Engineer: A phenylalanine near the end of the target chain lies against several of the binder's side chains. The target is a ribbon-helix-helix domain-containing protein from Alphaproteobacteria, and the design is a 64-residue minibinder.

Target: MAANGDRGGGPPSPAPPFAAPVKRSITIAGHQTAISLEPIFWDALRARAALEGLPINALIARIDVERLAAPDPPNLASAVRCWLFSLGEDKNSSQ

Starting binder: SEAERLYLFRLMYLTVAGTFRDNGGSKKLGEEAIEMVSKSKRLRKAFPDHDEIIEAMREYIKAA

Predicted structure:
């Protein structure tokens, strides 16, 4: 109460909970693809790519290959979101 | 813990809403995304009211 809540000056703690999607051009197999994803997903992609020692575009290309193998694939942005959500489930026991 | 719950909620919500919206309002793909998140043990553990949250998402897709 006595101290300002602004003293930290660190990362924006109250990041907007529903930040607008950010569009980026990603090169996949020599082709540019535009992908719009919310920052929460871009951050997750960056973190996962760093863990695997891959560029982000290589990670997205792998997800795109998996997407296209499905019989009724969603668009790439949706496939990326679902893939990232499913990674969090790896901390649970297998079913 | 409250920050972790908010993060998980945003992740869940944007996964479902983004899939529905980005595929032309496809109810089929929206429902598939809801099915995926409804099986999440993280969400069931973090949200005692997860049934109500899932129902709200289904109504969102249905009403859209």
């Amino acid at each position: 109460m006595a101290a300002n809540g602004d003293r930290g000056g660190g990362p924006p703690s109250p990041a907007p909970p529903f930040a607008a999607p950010v569009k980026r051009s990603i090169t996949i197999a020599g082709h540019q693809t535009a992908i719009s994803l919310e920052p929460i997903f871009w951050d997750a992609l960056r973190a996962r790519a760093a863990l695997e020692g891959l560029p982000i575009n290589a990670l997205i290309a792998r997800i795109d290959v998996e997407r296209l193998a499905a019989p009724d694939p969603p668009n790439l942005a949706s496939a990326v979101r679902c893939w990232l959500f499913s990674l969090g489930e790896d901390k649970n026991s297998s079913q | 813990s409250e920050a972790e719950r908010l993060y998980l909620f945003r992740l869940m919500y944007l996964t479902v809403a983004g899939t529905f919206r980005d595929n032309g309002g496809s109810k089929k793909l929206g429902e598939e995304a809801i099915e995926m998140v409804s099986k999440s043990k993280r969400l069931r553990k973090a949200f005692p009211d997860h049934d109500e949250i899932i129902e709200a998402m289904r109504e969102y897709i249905k009403a859209a």

How do they meet?

Analyst: All structures and binding outcomes here are predicted by computation rather than measured. That phenylalanine is target F85, which meets binder L11, M36, V37 and S40. The binder's first helix also runs past target P17, F18, I40, F41, S78 and R81, while its third helix reaches target E89.

Engineer: What happens with R10E and M12Y, in the binder's first helix?

Analyst: They give a predicted loss, so the starting design remains the current lead. Binder R10 rests against target P17, and binder M12 grazes target F85. Reversing a charge or adding a bulky ring could disturb the fit, but the mutant has no reliable placement to show which.

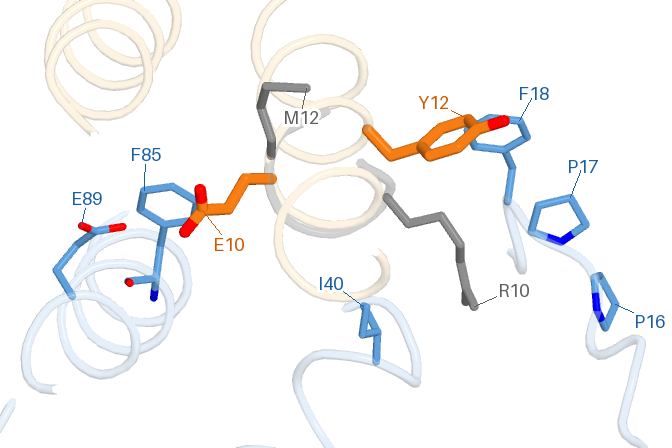
R10E and M12Y are laid onto the earlier pose near target P17, I40 and F85, with old side chains gray, new ones orange and target residues blue. Only one of the repeated predictions is pictured each time, with dashes for its possible hydrogen bonds; only those that persist from model to model count as bonds in the text.

Engineer: And V37I, in the second helix?

Analyst: The modelled interface deteriorates sharply. Binder V37 sits against target F85, and with isoleucine the binding geometry becomes uncertain. Isoleucine adds just one carbon, which suggests there is little spare room beside that ring.

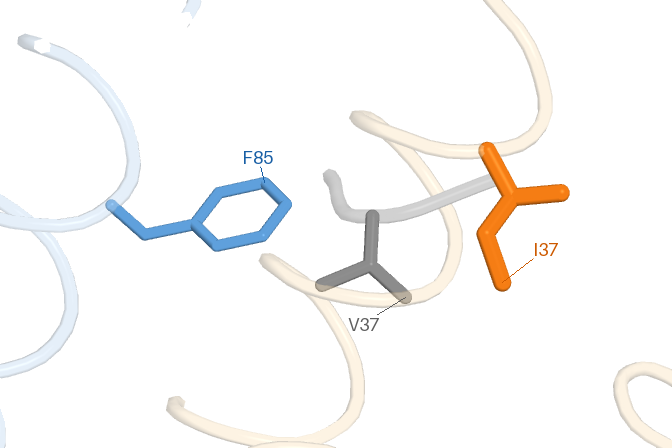
V37I is overlaid on the earlier pose beside target F85.

Engineer: How about L14Q with T19I, both in the first helix?

Analyst: This is a predicted gain, and the mutant becomes the current lead. Binder Q14 still meets target E38 and F41 but trades target F18 for I40. Binder I19 lies against target S78, as threonine does, with more nonpolar surface to bury. Elsewhere, binder D22 gains a hydrogen bond to target N75, while binder N23 loses its bond to that residue's backbone. Binder T15 and L29 also lose contact with target C82 and P74, respectively. This comparison alone cannot divide the credit between the mutations.

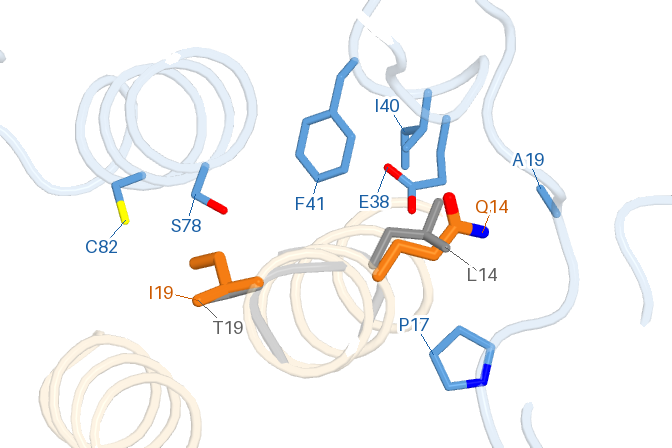
L14Q and T19I appear near target E38, I40, F41 and S78, with the old binder laid onto the new pose.

Engineer: What do R10S and L29S do?

Analyst: The modelled interface improves, and both mutations carry forward. In the preceding lead, binder R10 leans on target I40, which serine only brushes. Position 29, in the binder's second helix, has no consistent target contact before or after. The hydrogen bond from binder D22 to target N75 disappears, so the contacts do not explain the gain.

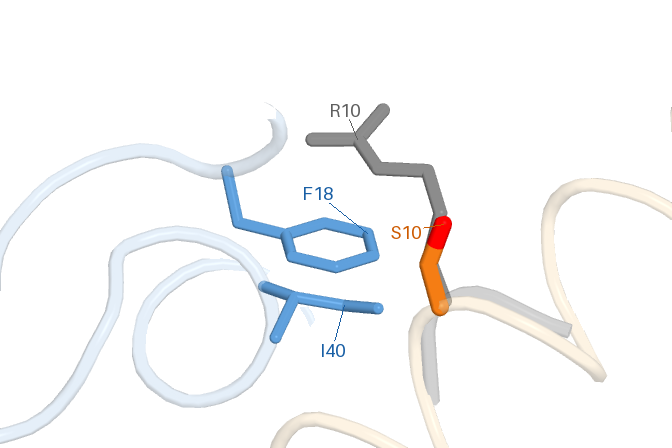
R10S is shown with target F18 and I40.

Engineer: What about S10A together with I19T?

Analyst: The predicted loss is large, and the current lead stays. Binder S10 hardly meets target I40, whereas binder I19 now lies against target S78 and R81. Losing isoleucine's packing seems the likelier cause, though the mutant cannot be placed reliably and the effects are mixed.

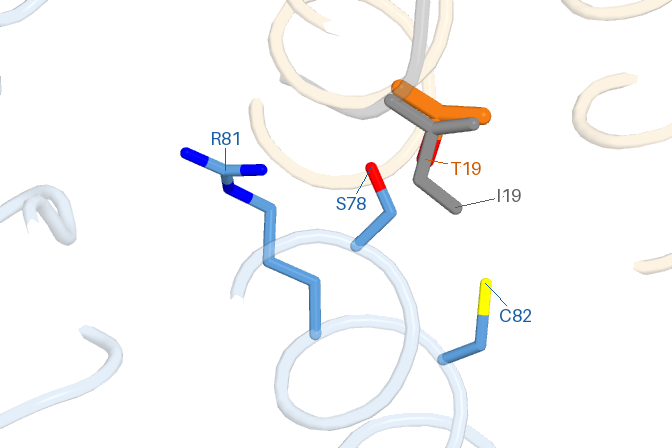
I19T is shown with target S78, R81 and C82.

Engineer: Suppose I19D is paired with R42I, in the third helix?

Analyst: The modelled interface deteriorates severely, leaving no dependable pose. Aspartate puts a charge where binder I19 offers hydrocarbon to target S78 and R81. Binder R42 rests on target G88 and E89, forms a salt bridge with the latter and hydrogen-bonds to the backbone of target F85. An isoleucine side chain can make neither polar interaction, so either mutation could be costly.

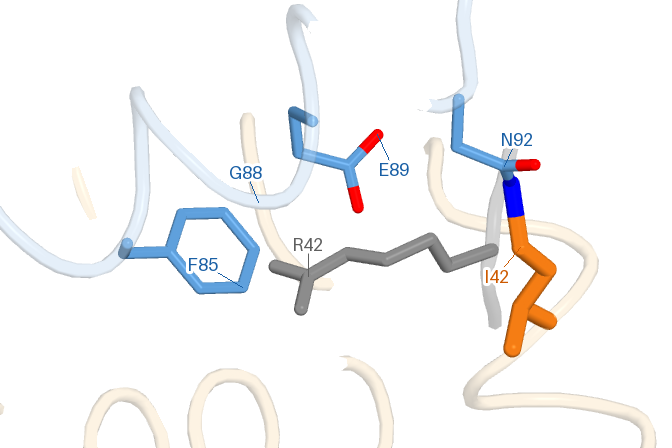
R42I appears beside target F85, G88 and E89.

Engineer: How do D22M and L43F fare?

Analyst: They bring a large predicted loss. Binder D22, in the first helix, forms a salt bridge with target R81 that neutral methionine cannot keep. Binder L43, in the third helix, touches target F85, where a larger ring might crowd the fit. Both explanations are tentative because the mutant's placement is uncertain.

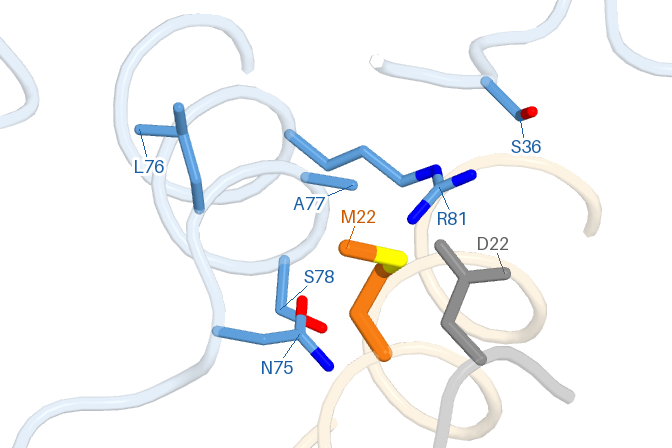
D22M is laid onto the earlier pose near target N75, S78 and R81.

Engineer: And R42K by itself?

Analyst: The modelled interface deteriorates, so arginine stays. Lysine still lies against target G88 and E89, but its hydrogen bond goes to the backbone of target G88 instead of F85, and the salt bridge to target E89 is gone. A new contact between binder Y13 and target P16 apparently does not compensate. Arginine's reach and branched tip seem to matter beyond its charge.

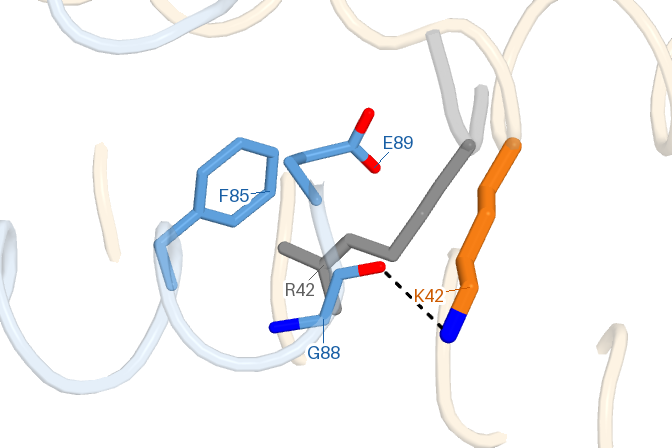
R42K is shown with target F85, G88 and E89.

Engineer: What comes of S10D with V37L?

Analyst: A large predicted loss follows, with no trustworthy bound arrangement. Aspartate introduces a charge where binder S10 skims nonpolar target I40. Leucine changes the size and branching of binder V37 against target F85. That fits the tight space suggested by V37I, although S10D may contribute.

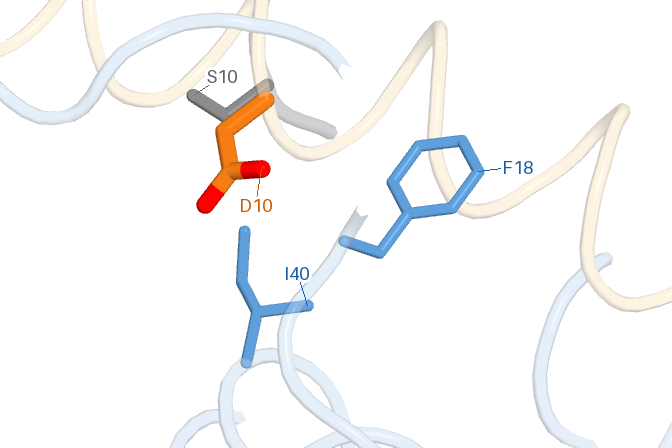
S10D appears near target F18 and I40.

Engineer: What about the neighbouring mutations D22Y and N23S?

Analyst: The modelled interface deteriorates greatly. In the current lead, binder D22 pairs with target R81, and binder N23 hydrogen-bonds to target S78. Tyrosine lacks the negative charge, and serine may be too short to keep the bond. The mutant's own contacts are too uncertain to describe.

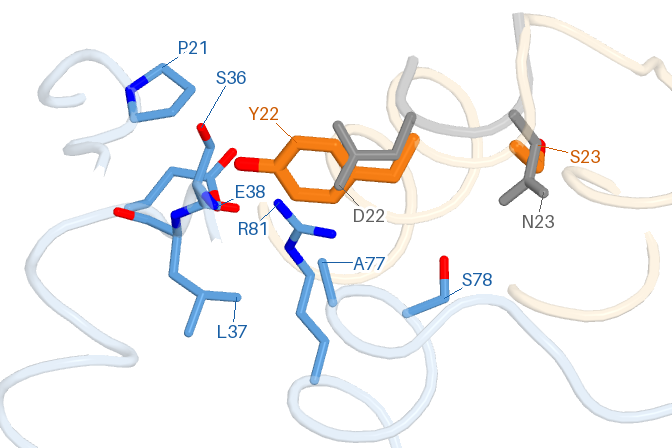
D22Y and N23S are overlaid on the earlier pose near target A77, S78 and R81.

Engineer: How does Q14W with V37T compare?

Analyst: It shows a large predicted loss and no well-defined placement. Binder Q14 fits against target I40 and F41, where tryptophan may be too bulky. Threonine resembles binder V37 in shape but would bring a hydroxyl toward target F85. Neither effect is isolated here.

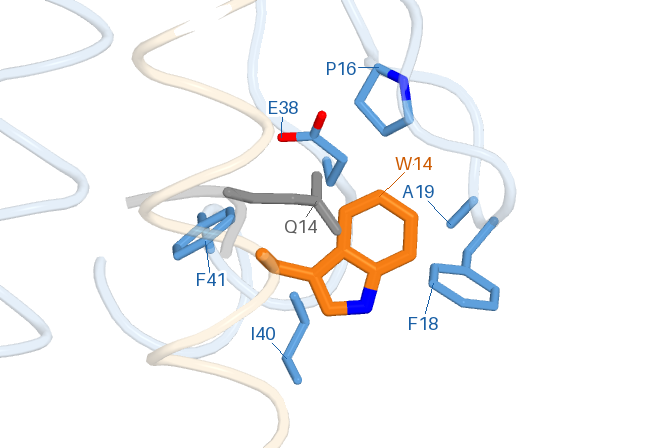
Q14W is shown among target F18, E38, I40 and F41.

Engineer: What does I19T do alone?

Analyst: The predicted loss is large. Binder I19 reaches both target S78 and R81, while threonine keeps only the serine contact. Binder Q14 also leaves target I40, and binder R21 comes close to the like charge of target R81. This supports isoleucine as a contributor to the earlier L14Q and T19I gain, perhaps by seating the helix better.

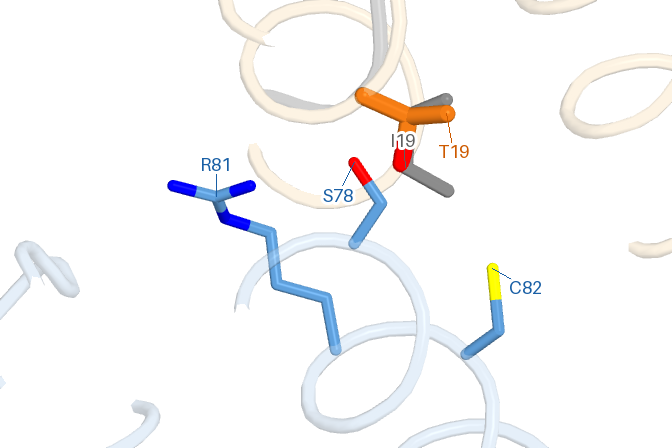
I19T appears beside target S78, R81 and C82.

Engineer: And G18A, in the first helix?

Analyst: The modelled interface deteriorates steeply. Binder G18 makes only glancing contact with target E38 and R81, and the alanine mutant has no reliable pose. Alanine usually suits a helix, so the inference is that this close approach leaves no room for even a methyl group.

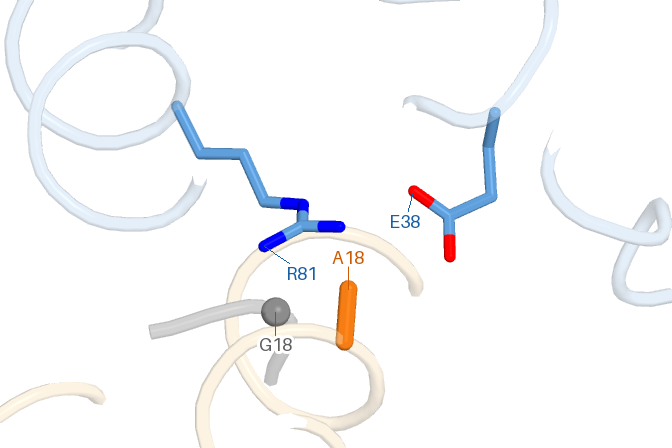
G18A is shown with target E38 and R81.

Engineer: What if G18D comes with S40N?

Analyst: That gives a large predicted loss, with the binding geometry unresolved. Aspartate adds bulk and charge where binder G18 approaches target E38 and R81. Binder S40, in a loop, touches target F85 and hydrogen-bonds to target E89, an arrangement the longer asparagine may not reproduce. Given G18A, losing glycine could be enough.

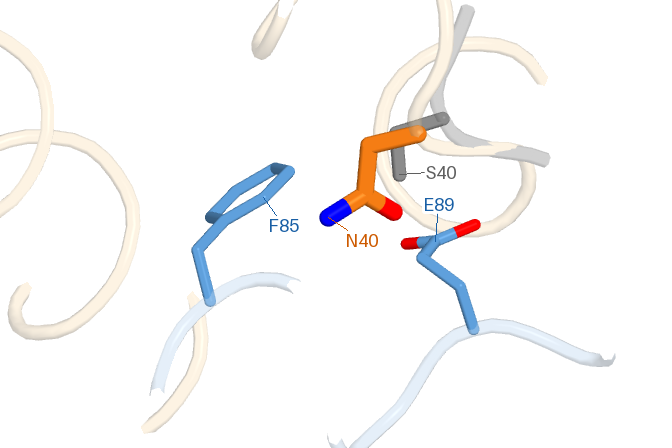
S40N is laid onto the earlier pose beside target F85 and E89.

Engineer: What happens with L43A, in the third helix?

Analyst: The modelled interface improves greatly, making this mutant the current lead. Binder L43 touches target F85, whereas alanine has no lasting target contact. Binder M12 now settles against that ring. Trimming the leucine may let its neighbours fit better around target F85, which is consistent with the loss in the mutant containing L43F.

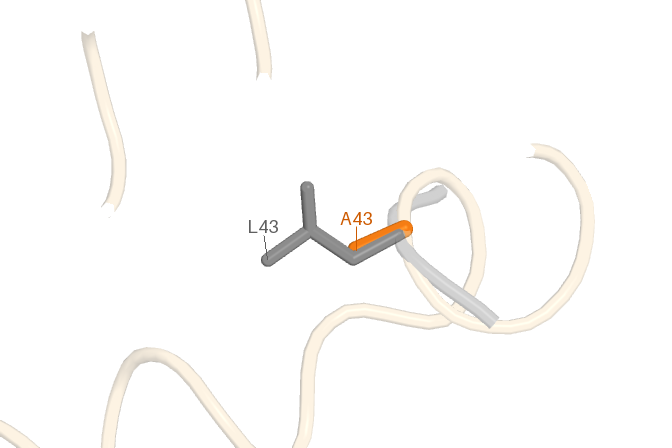
L43A is shown with the old binder laid onto the new pose and no target residue close enough to draw.

Engineer: How about E2K and T15F, in the first helix?

Analyst: Together they give a large predicted loss. Binder E2 grazes target R7, while lysine makes no consistent contact. Binder T15 meets target R81, and phenylalanine extends that to target F41, C82 and F85. The backbone of binder G18 also gains a hydrogen bond to target R81. However, binder M12 loses target F85, and binder Q14 loses target F41. The ring may displace better-fitting neighbours, though E2K could share the blame.

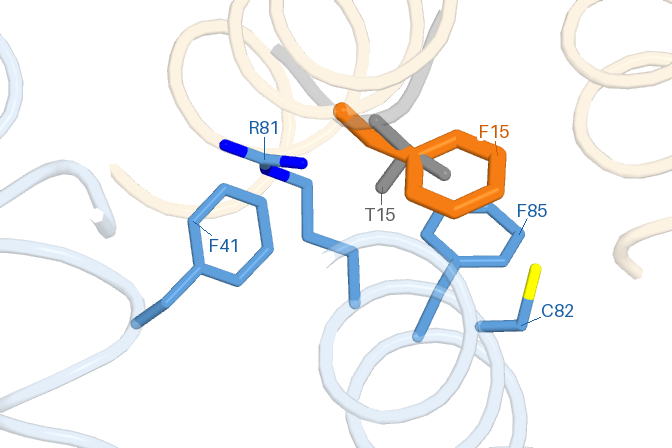
T15F appears among target F41, R81, C82 and F85.

Engineer: And M36V with R42V?

Analyst: The modelled interface deteriorates heavily, and no pose is dependable. Binder M36, in the second helix, spans target C82 and F85, which valine may be too short to do. Valine also lacks the groups that link binder R42 to target E89 and the backbone of target F85. Neither mutation is kept.

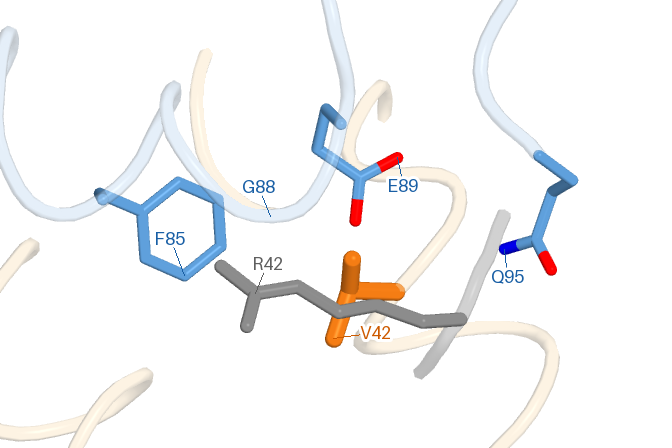
R42V is overlaid on the earlier pose near target F85, G88 and E89.

Engineer: Which design comes out best overall?

Analyst: The one carrying R10S, L14Q, T19I, L29S and L43A, with a large predicted gain over the start and a confidently modelled interface.

Final binder: SEAERLYLFSLMYQTVAGIFRDNGGSKKSGEEAIEMVSKSKRARKAFPDHDEIIEAMREYIKAA

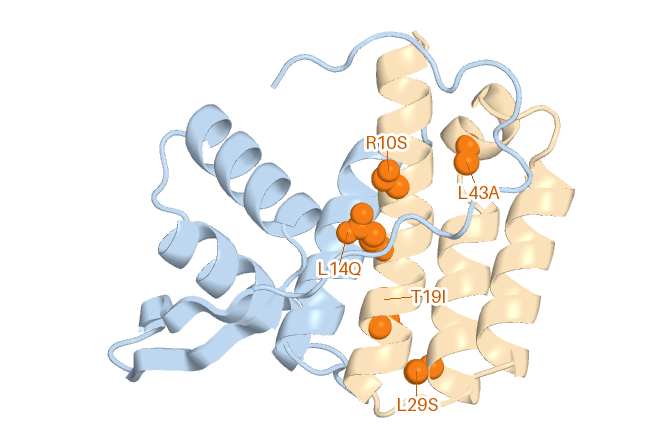
The whole final complex shows the target in pale blue, the binder in pale orange and the side chains changed from the start as orange spheres.

Engineer: What does this target want from a binder?

Analyst: The predictions favor closely fitted nonpolar side chains around target F85, supplied by binder L11, M12, M36 and V37, with a small alanine at 43. Binder Y7, L11 and Q14 cover the target's I40 and F41 patch, and that glutamine also hydrogen-bonds to the backbone of target P17. Binder A17 and the aromatic F9, Y13 and Y60 meet the target loop at P17 and F18.

Near target S78 and R81, they favor binder glycine at 18, isoleucine at 19, aspartate at 22 for the salt bridge and asparagine at 23 for hydrogen bonding. At target E89, they favor hydrogen bonds from binder S40 and the K41 backbone, plus arginine at 42. The evidence for binder positions 14, 15, 22, 23, 36 and 40 comes from contacts and paired mutations, so it is less specific.

The predictions argue against enlarging binder G18 or V37, making position 19 polar or replacing R42, even with lysine. Large rings at binder positions 14 and 15 also look risky, since extra contact need not bring a predicted gain.